The target was a type II toxin-antitoxin system HicB family antitoxin from Chloroflexota, or possibly one domain of it: MIDDILRFSMQRHDSENGTYYVINGLEIPLVTDGETIKKALHNLEEAVAAYCDDNALASSPRLEVSFEVDDSGTLEPLAVKS

The starting binder was an antibody Fv: VH: QVQLQESGPGLVKPSETLSLTCTVSGYTIKSGDALNWIRQPFGKGLEWMGYILYSGITVFNPSLKNRVTISRDTSKNQFSLKLSSVTAADTAVYYCARENDRTKDDYWGQGTTVTVSS VL: DIQMTQSPSSLSASVGDRVTITCRASQDISKHLNWYQQKPGKAPKLLIYYANRLQSGVPSRFSGSGSGTDYTFTISSLQPEDIATYFCQQDESISITFGGGTKLEIK

Modelled complex:
């Protein structure tokens, strides 16, 4: 059976309208965001629940979110690609 | 009436694991909740240790990341803290706290003192 | 970590006085700043969130303001029951941090 853990990465993104946080699935094609880290994580919970329902996966998988921080403990910016 | 109550040993020996449980009553832990552990050394400020979300996502204070585990048991309406390899510097009052980002609820336990001593 | 520098560390005032406490963040926290009250022997209680929004059930004499790195907490007319230590707290970054606290006493 497949592991019950879903893994994600979170990065900070700076825009004209301020800072927000983007979470990307490492195993599943899921992206969510939020104005704060906590809001992004709550949105992730909702998105995973919907994804699991749509794909007949086990309800309530464990979620692991990884991130990189700078020397001040602030999340590294999301790299912008052209 | 919503109440949070910390429970666990008040005295822990150095190098051992501190283990606390927060029991929630008058309210069932639900989606949107963040369940926090915060400590306050005597005469000092507050230090956030980490939180667990309803889904089980955990976020820890980077200064404590290798020593902290937070878990929840929804069937008992509880969440728990483990802090490994304690030293005298871990002597503090430990609070559990529940917040909900949508409702802006803010509930704290009364705090429990944990002393790390030989 | 985002450091929160809170001042003053202690304050003595009379009933009816206007009280002001300040908090400075080491970097921009975009109003993700909360104010807590901790009465002696009790747990902290949230008073203000998002810099200036009053928590439900909190008297209107409490207020907050600020943006960027600089934030202010005000009690417009100090009451005897306001004896407490007050903390600011940022929740912008991954590591939630508190200011050092301001112990408020009544003369």
């Amino acid at each position: 059976m497949i592991d019950d853990i879903l893994r994600f990465s979170m990065q900070r993104h700076d825009s004209e309208n301020g800072t927000y946080y983007v979470i990307n699935g490492l195993e599943i094609p899921l992206v969510t965001d939020g104005e704060t880290i906590k809001k992004a994580l709550h949105n992730l919970e909702e998105a995973v629940a919907a994804y699991c329902d749509d794909n007949a996966l086990a309800s309530s998988p464990r979620l692991e979110v990884s991130f990189e921080v700078d020397d001040s403990g602030t999340l590294e910016p999301l790299a912008v690609k052209s | 009436q919503v109440q949070l109550q910390e429970s666990g040993p008040g005295l822990v020996k150095p190098s051992e694991t501190l283990s606390l449980t927060c029991t929630v009553s008058g309210y069932t832990i639900k989606s949107g909740d963040a369940l926090n552990w915060i400590r306050q050394p005597f005469g000092k400020g507050l230090e956030w240790m980490g939180y667990i979300l309803y889904s089980g996502i955990t976020v820890f204070n980077p200064s404590l990341k290798n020593r902290v585990t937070i878990s929840r048991d929804t069937s008992k309406n509880q969440f728990s803290l483990k802090l490994s390899s304690v030293t005298a510097a871990d002597t503090a009052v430990y609070y559990c706290a529940r917040e909900n980002d949508r409702t802006k609820d803010d509930y704290w336990g009364q705090g429990t003192t944990v002393t790390v001593s030989s | 970590d985002i450091q929160m520098t809170q001042s003053p560390s202690s304050l003595s005032a009379s009933v009816g006085d206007r009280v002001t406490i300040t908090c400075r963040a080491s970097q921009d926290i975009s109003k993700h700043l909360n104010w807590y009250q901790q009465k002696p022997g009790k747990a902290p209680k949230l008073l203000i969130y998002y810099a200036n929004r009053l928590q439900s059930g909190v008297p209107s004499r409490f207020s907050g303001s600020g943006s960027g790195t600089d934030y202010t907490f005000t009690i417009s007319s100090l009451q005897p029951e306001d004896i407490a230590t007050y903390f600011c707290q940022q929740d912008e970054s991954i590591s939630i941090t508190f200011g050092g606290g301001t112990k408020l006493e009544i003369k």

The site centred on a target helix running through I37 to E46, with basic K38 and K39 toward one end, acidic E45 and E46 toward the other, and L41 and H42 between them. Nearby strands contributed Y21, L63, F67 and the stretch from L78 to K81.

I'll mark the antibody's heavy and light chains H: and L:, numbered sequentially along each, and leave target residues unprefixed. All structures and outcomes here were computed rather than measured, with binding judged from the predicted interfaces. Each step was compared with the reference, the best design up to that point.

## Step 1: H:I57→A

In CDR-H2, H:I57 rested against L41 and L63, and it was replaced with alanine. I'd call H:I57→A a heavy loser for predicted binding, and the starting design remained the reference. The variant could not be placed reliably on the target, so it had no contacts to read. Alanine was probably too short to cover those hydrophobic leucines.

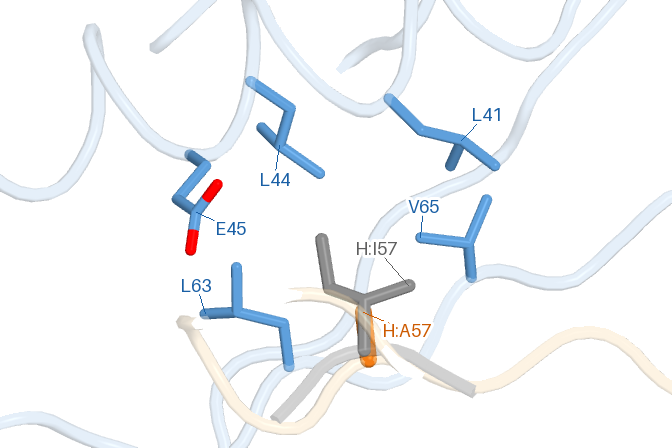
H:I57→A is shown with L41, L44, E45, L63 and V65, with the old side chain gray, the new one orange and target residues blue, as in all close-ups. These views use one predicted model apiece and draw its polar contacts as dashes; the text goes by what most predictions agree on, which may be fewer bonds.

## Step 2: H:Y51→L and H:R102→S

H:Y51 in CDR-H2 lay against K38 and L41, while H:R102 in CDR-H3 formed a salt bridge with E46. Together, H:Y51→L and H:R102→S meant a loss for predicted complex formation, and both were dropped. No dependable binding arrangement emerged. An aromatic ring and a positive charge had gone at once, so this step could not assign the blame.

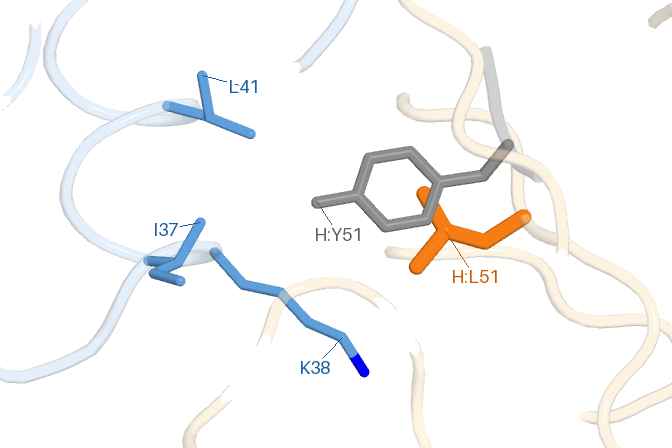
H:Y51→L is shown with I37, K38 and L41.

## Step 3: H:L53→Y

H:L53, also in CDR-H2, sat on the helix against L41, H42 and E45. Against the reference, the H:L53→Y variant lost on predicted affinity and was set aside. Its position on the target was uncertain. My inference is that a long, rigid tyrosine fitted poorly where leucine had nestled between helical turns.

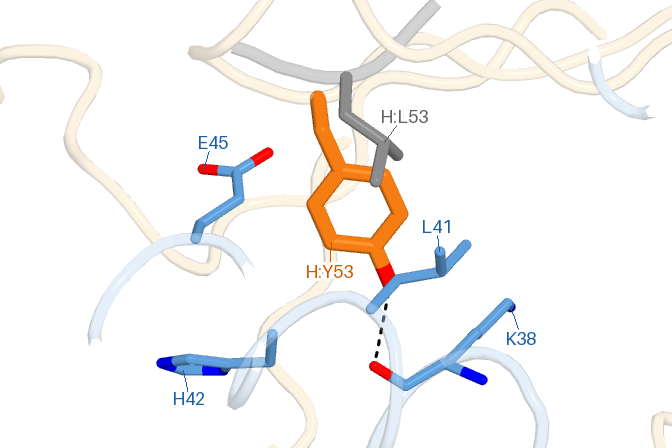
H:L53→Y is shown with K38, L41, H42 and E45.

## Step 4: H:Y51→A

This replacement cut H:Y51, the neighbour of K38 and L41, down to alanine. Owing to H:Y51→A, the modelled complex weakened sharply, and the reference stood. The model offered no trustworthy placement. Because this replacement came alone, it implicated the tyrosine directly; its ring probably supported the hydrocarbon stem of K38 while covering L41.

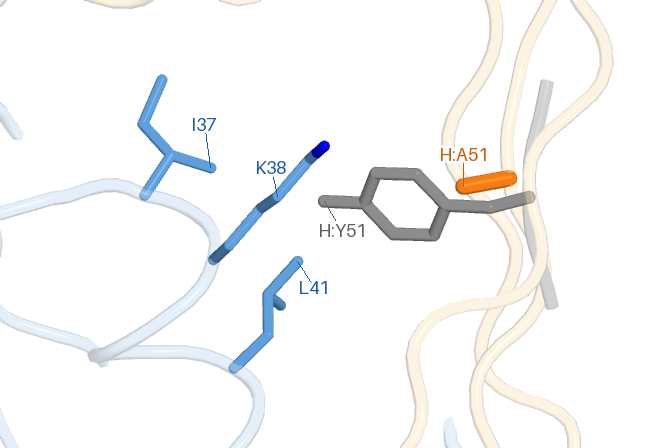
H:Y51→A is shown with I37, K38 and L41.

## Step 5: H:E99→T

H:E99 in CDR-H3 both leaned on K38 and formed a salt bridge with it. I'd call H:E99→T a big loser for predicted binding, and glutamate stayed. The complex could not be modelled with confidence. Threonine is shorter and uncharged, so it likely left the lysine without a close negative partner.

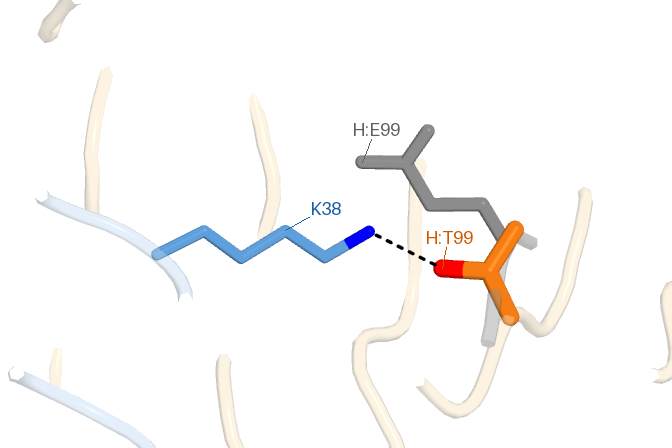
H:E99→T is shown with K38.

## Step 6: H:D101→E

Further along CDR-H3, H:D101 lay against K39. Lengthening it through H:D101→E made no real difference to predicted complex formation, so aspartate was retained. The glutamate touched H42 as well as K39. Either acid kept a negative charge near the lysine, and the extra reach apparently added little.

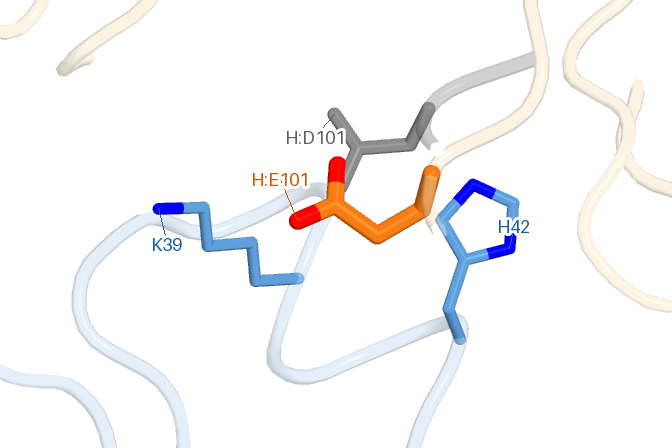
H:D101→E is shown with K39 and H42.

## Step 7: H:Y51→L and L:S93→V

Here leucine again took the place of H:Y51 beside K38 and L41, while valine replaced L:S93, a CDR-L3 residue that only grazed I37. Against the reference, this variant lost badly on predicted affinity and was discarded. It had no reliable position on the target. Losing the tyrosine was a plausible cause, given step 4, although the valine's share could not be separated.

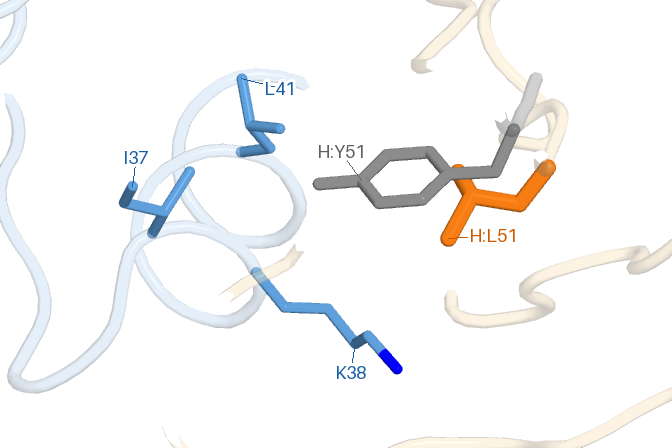
H:Y51→L is shown with I37, K38 and L41.

## Step 8: H:Y51→R

Next, arginine was tried in place of the tyrosine that met K38 and L41. Owing to H:Y51→R, the modelled complex weakened greatly, leaving the reference unchanged. No convincing arrangement was found. A positive charge beside K38 may have hurt, but the uncharged replacements had also fared poorly. The simplest common explanation was the missing aromatic side chain.

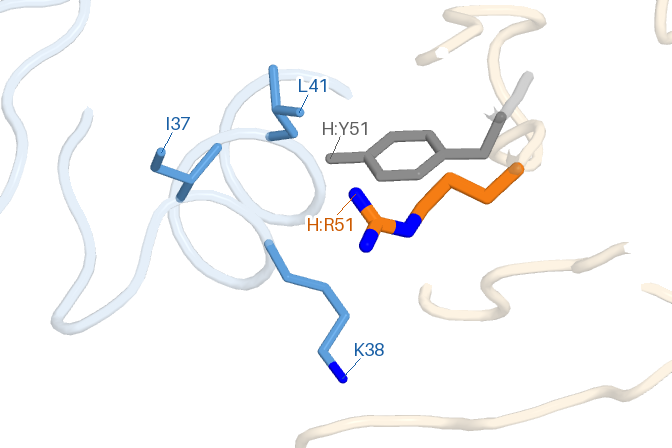
H:Y51→R is shown with I37, K38 and L41.

## Step 9: H:Y54→H and L:D91→E

H:Y54 in CDR-H2 made a backbone hydrogen bond to E45, and L:D91 in CDR-L3 just brushed T36. I'd call H:Y54→H with L:D91→E a winner for predicted binding, and the pair entered the reference. The histidine preserved the backbone bond, while L:E91 formed a salt bridge with K38. Glutamate's extra methylene may have brought its charge within reach of the lysine, but neither replacement was tested alone, so the credit belonged to the pair.

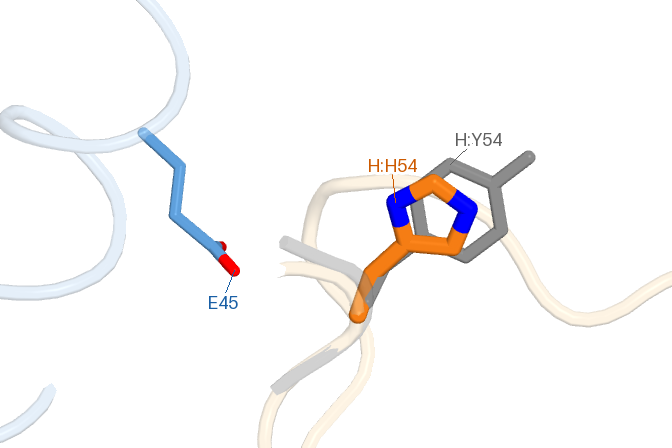
H:Y54→H is shown with E45.

## Step 10: H:G32→R

In CDR-H1, H:G32 had no side chain and made a backbone hydrogen bond to H42. H:G32→R brought a gain in predicted complex formation and was carried forward. The arginine lay along H42 and N43, hydrogen-bonded to N43 and formed a salt bridge with E46. Its length and charge seemed well matched to this polar stretch, enough to outweigh the loss of the original backbone bond and of H:E99's packing against K38.

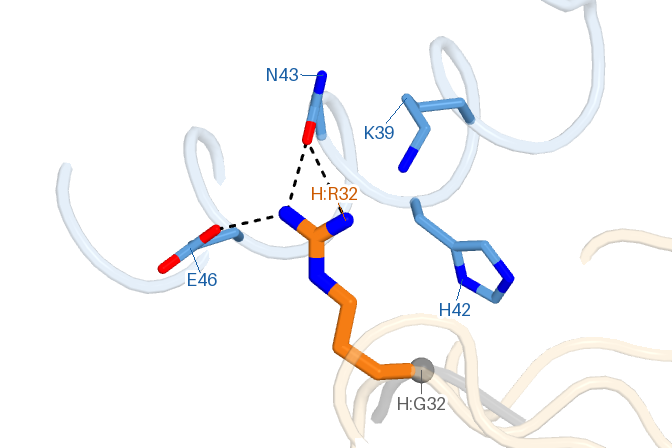
H:G32→R is shown with K39, H42, N43 and E46.

## Step 11: H:I57→L

H:I57, still resting on L41 and L63, was exchanged for its isomer. Against the reference, the H:I57→L variant won on predicted affinity and took its place. Leucine kept L63, gave up L41 and reached A79, V80 and K81. Next door, H:T58 gained a backbone-to-backbone hydrogen bond with V80. Moving the branch point outward probably let the loop settle against that strand while retaining the hydrophobic bulk that alanine had lacked.

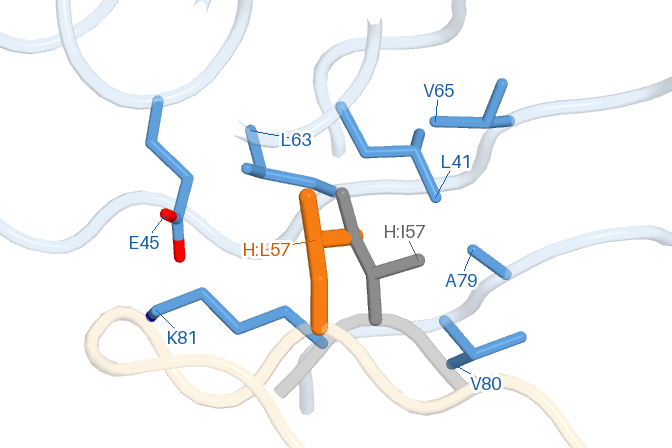
H:I57→L is shown with L41, E45, L63, V65, A79, V80 and K81.

## Step 12: H:R102→A

H:R102, which formed a salt bridge with E46, was now trimmed to alanine. With H:R102→A, the modelled complex held about as well as before, and the reference kept its arginine. Alanine made no consistent contact with the target. The bridge seemed dispensable here, perhaps because H:R32 also paired with E46. That partner had been absent in step 2, so the earlier result remained ambiguous.

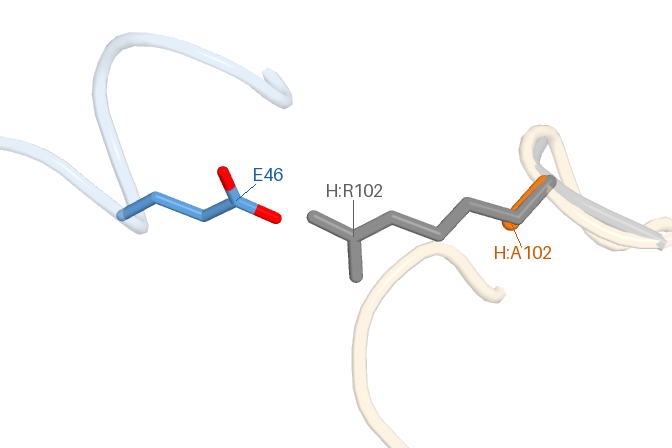
H:R102→A is shown with E46.

## Step 13: H:S55→I

H:S55 in CDR-H2 hydrogen-bonded to E45 through both backbone and side chain, and touched E45 and K81. I'd call H:S55→I neutral for predicted binding, so serine stayed. Isoleucine lost the side-chain bond but kept the other contacts. Meanwhile H:G56 and H:L57 gained backbone hydrogen bonds to E45, and H:L57 picked up L41. These additions may have compensated for the missing hydroxyl.

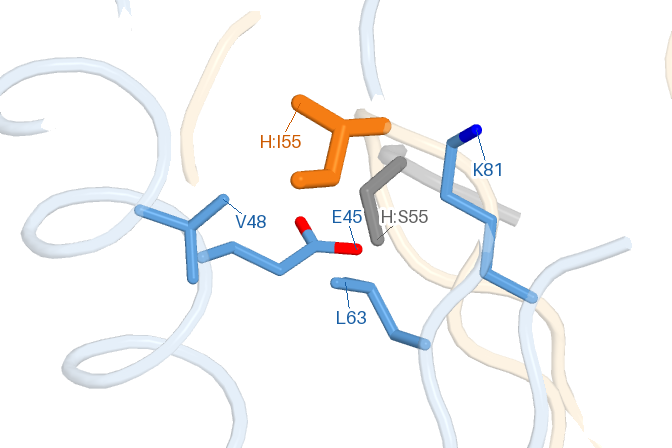
H:S55→I is shown with E45, V48, L63 and K81.

## Step 14: H:L57→F

H:L57 nestled against L63, A79, V80 and K81. Enlarging it through H:L57→F meant a loss for predicted complex formation, and leucine was kept. Phenylalanine retained those neighbours and added L44, E45 and V65, while L:S30 gained a hydrogen bond to T19. The contacts alone did not explain the decline. Possibly the ring crowded a space better suited to leucine.

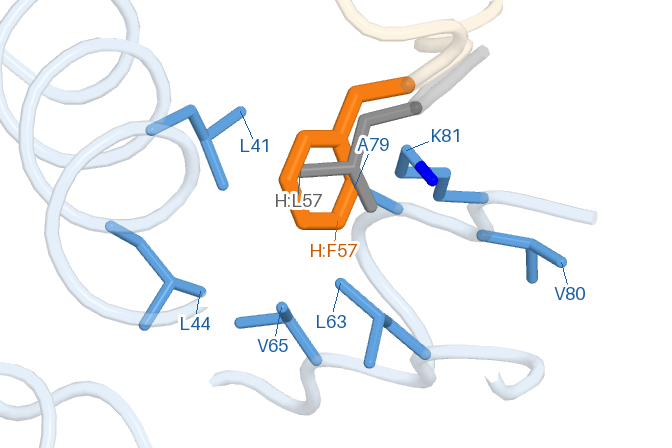
H:L57→F is shown with L41, L44, L63, V65, A79, V80 and K81.

## Step 15: H:T58→I

H:T58 in CDR-H2 met V80 through a hydrogen bond between their backbones. Against the reference, the H:T58→I variant tied on predicted affinity and was not adopted. The bond persisted, as one might expect when one beta-branched residue replaces another and the main chain makes the contact.

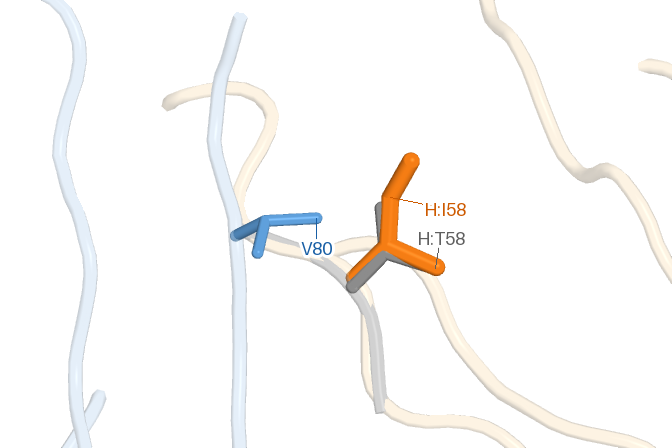
H:T58→I is shown with V80.

## The design and its lessons

The best design came from step 11 and carried H:G32→R, H:Y54→H, H:I57→L and L:D91→E. Its interface was modelled with confidence, and its predicted binding was far better than at the start.

Its sequence was: VH: QVQLQESGPGLVKPSETLSLTCTVSGYTIKSRDALNWIRQPFGKGLEWMGYILHSGLTVFNPSLKNRVTISRDTSKNQFSLKLSSVTAADTAVYYCARENDRTKDDYWGQGTTVTVSS VL: DIQMTQSPSSLSASVGDRVTITCRASQDISKHLNWYQQKPGKAPKLLIYYANRLQSGVPSRFSGSGSGTDYTFTISSLQPEDIATYFCQQEESISITFGGGTKLEIK

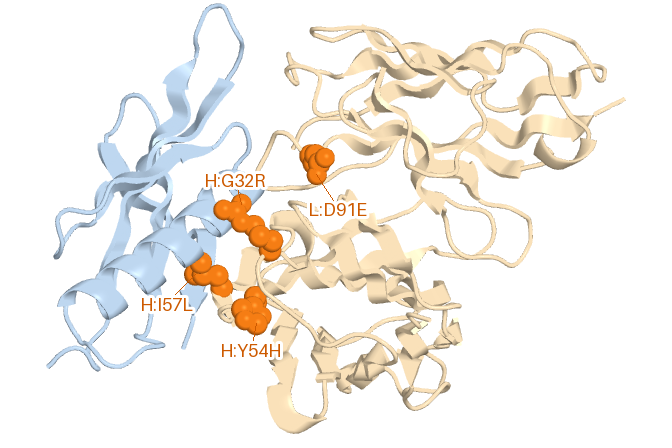
The whole final complex is shown with the target pale blue, the binder pale orange and the side chains that differ from the start as orange spheres.

So what did this target want? The predictions favoured charges matched to the helix: glutamate at H:99 facing K38, either acid at H:101 near K39, and arginine at H:32 reaching N43 and E46. Glutamate at L:91 also met K38, though it was favoured only in company with histidine at H:54.

In CDR-H2, they favoured tyrosine at H:51 against K38, leucine at H:53 on the helix, and leucine at H:57 between L63 and the strand around V80. H:55 and H:58, which made backbone bonds to E45 and V80, each tolerated isoleucine, and H:102 tolerated alanine with H:R32 present.

The predictions argued against giving up the tyrosine at H:51 or the acid at H:99, shrinking H:57 to alanine, or putting the aromatic rings tried here at H:53 or H:57. At those last positions they preferred a medium-sized aliphatic side chain, even where a larger one touched more of the target.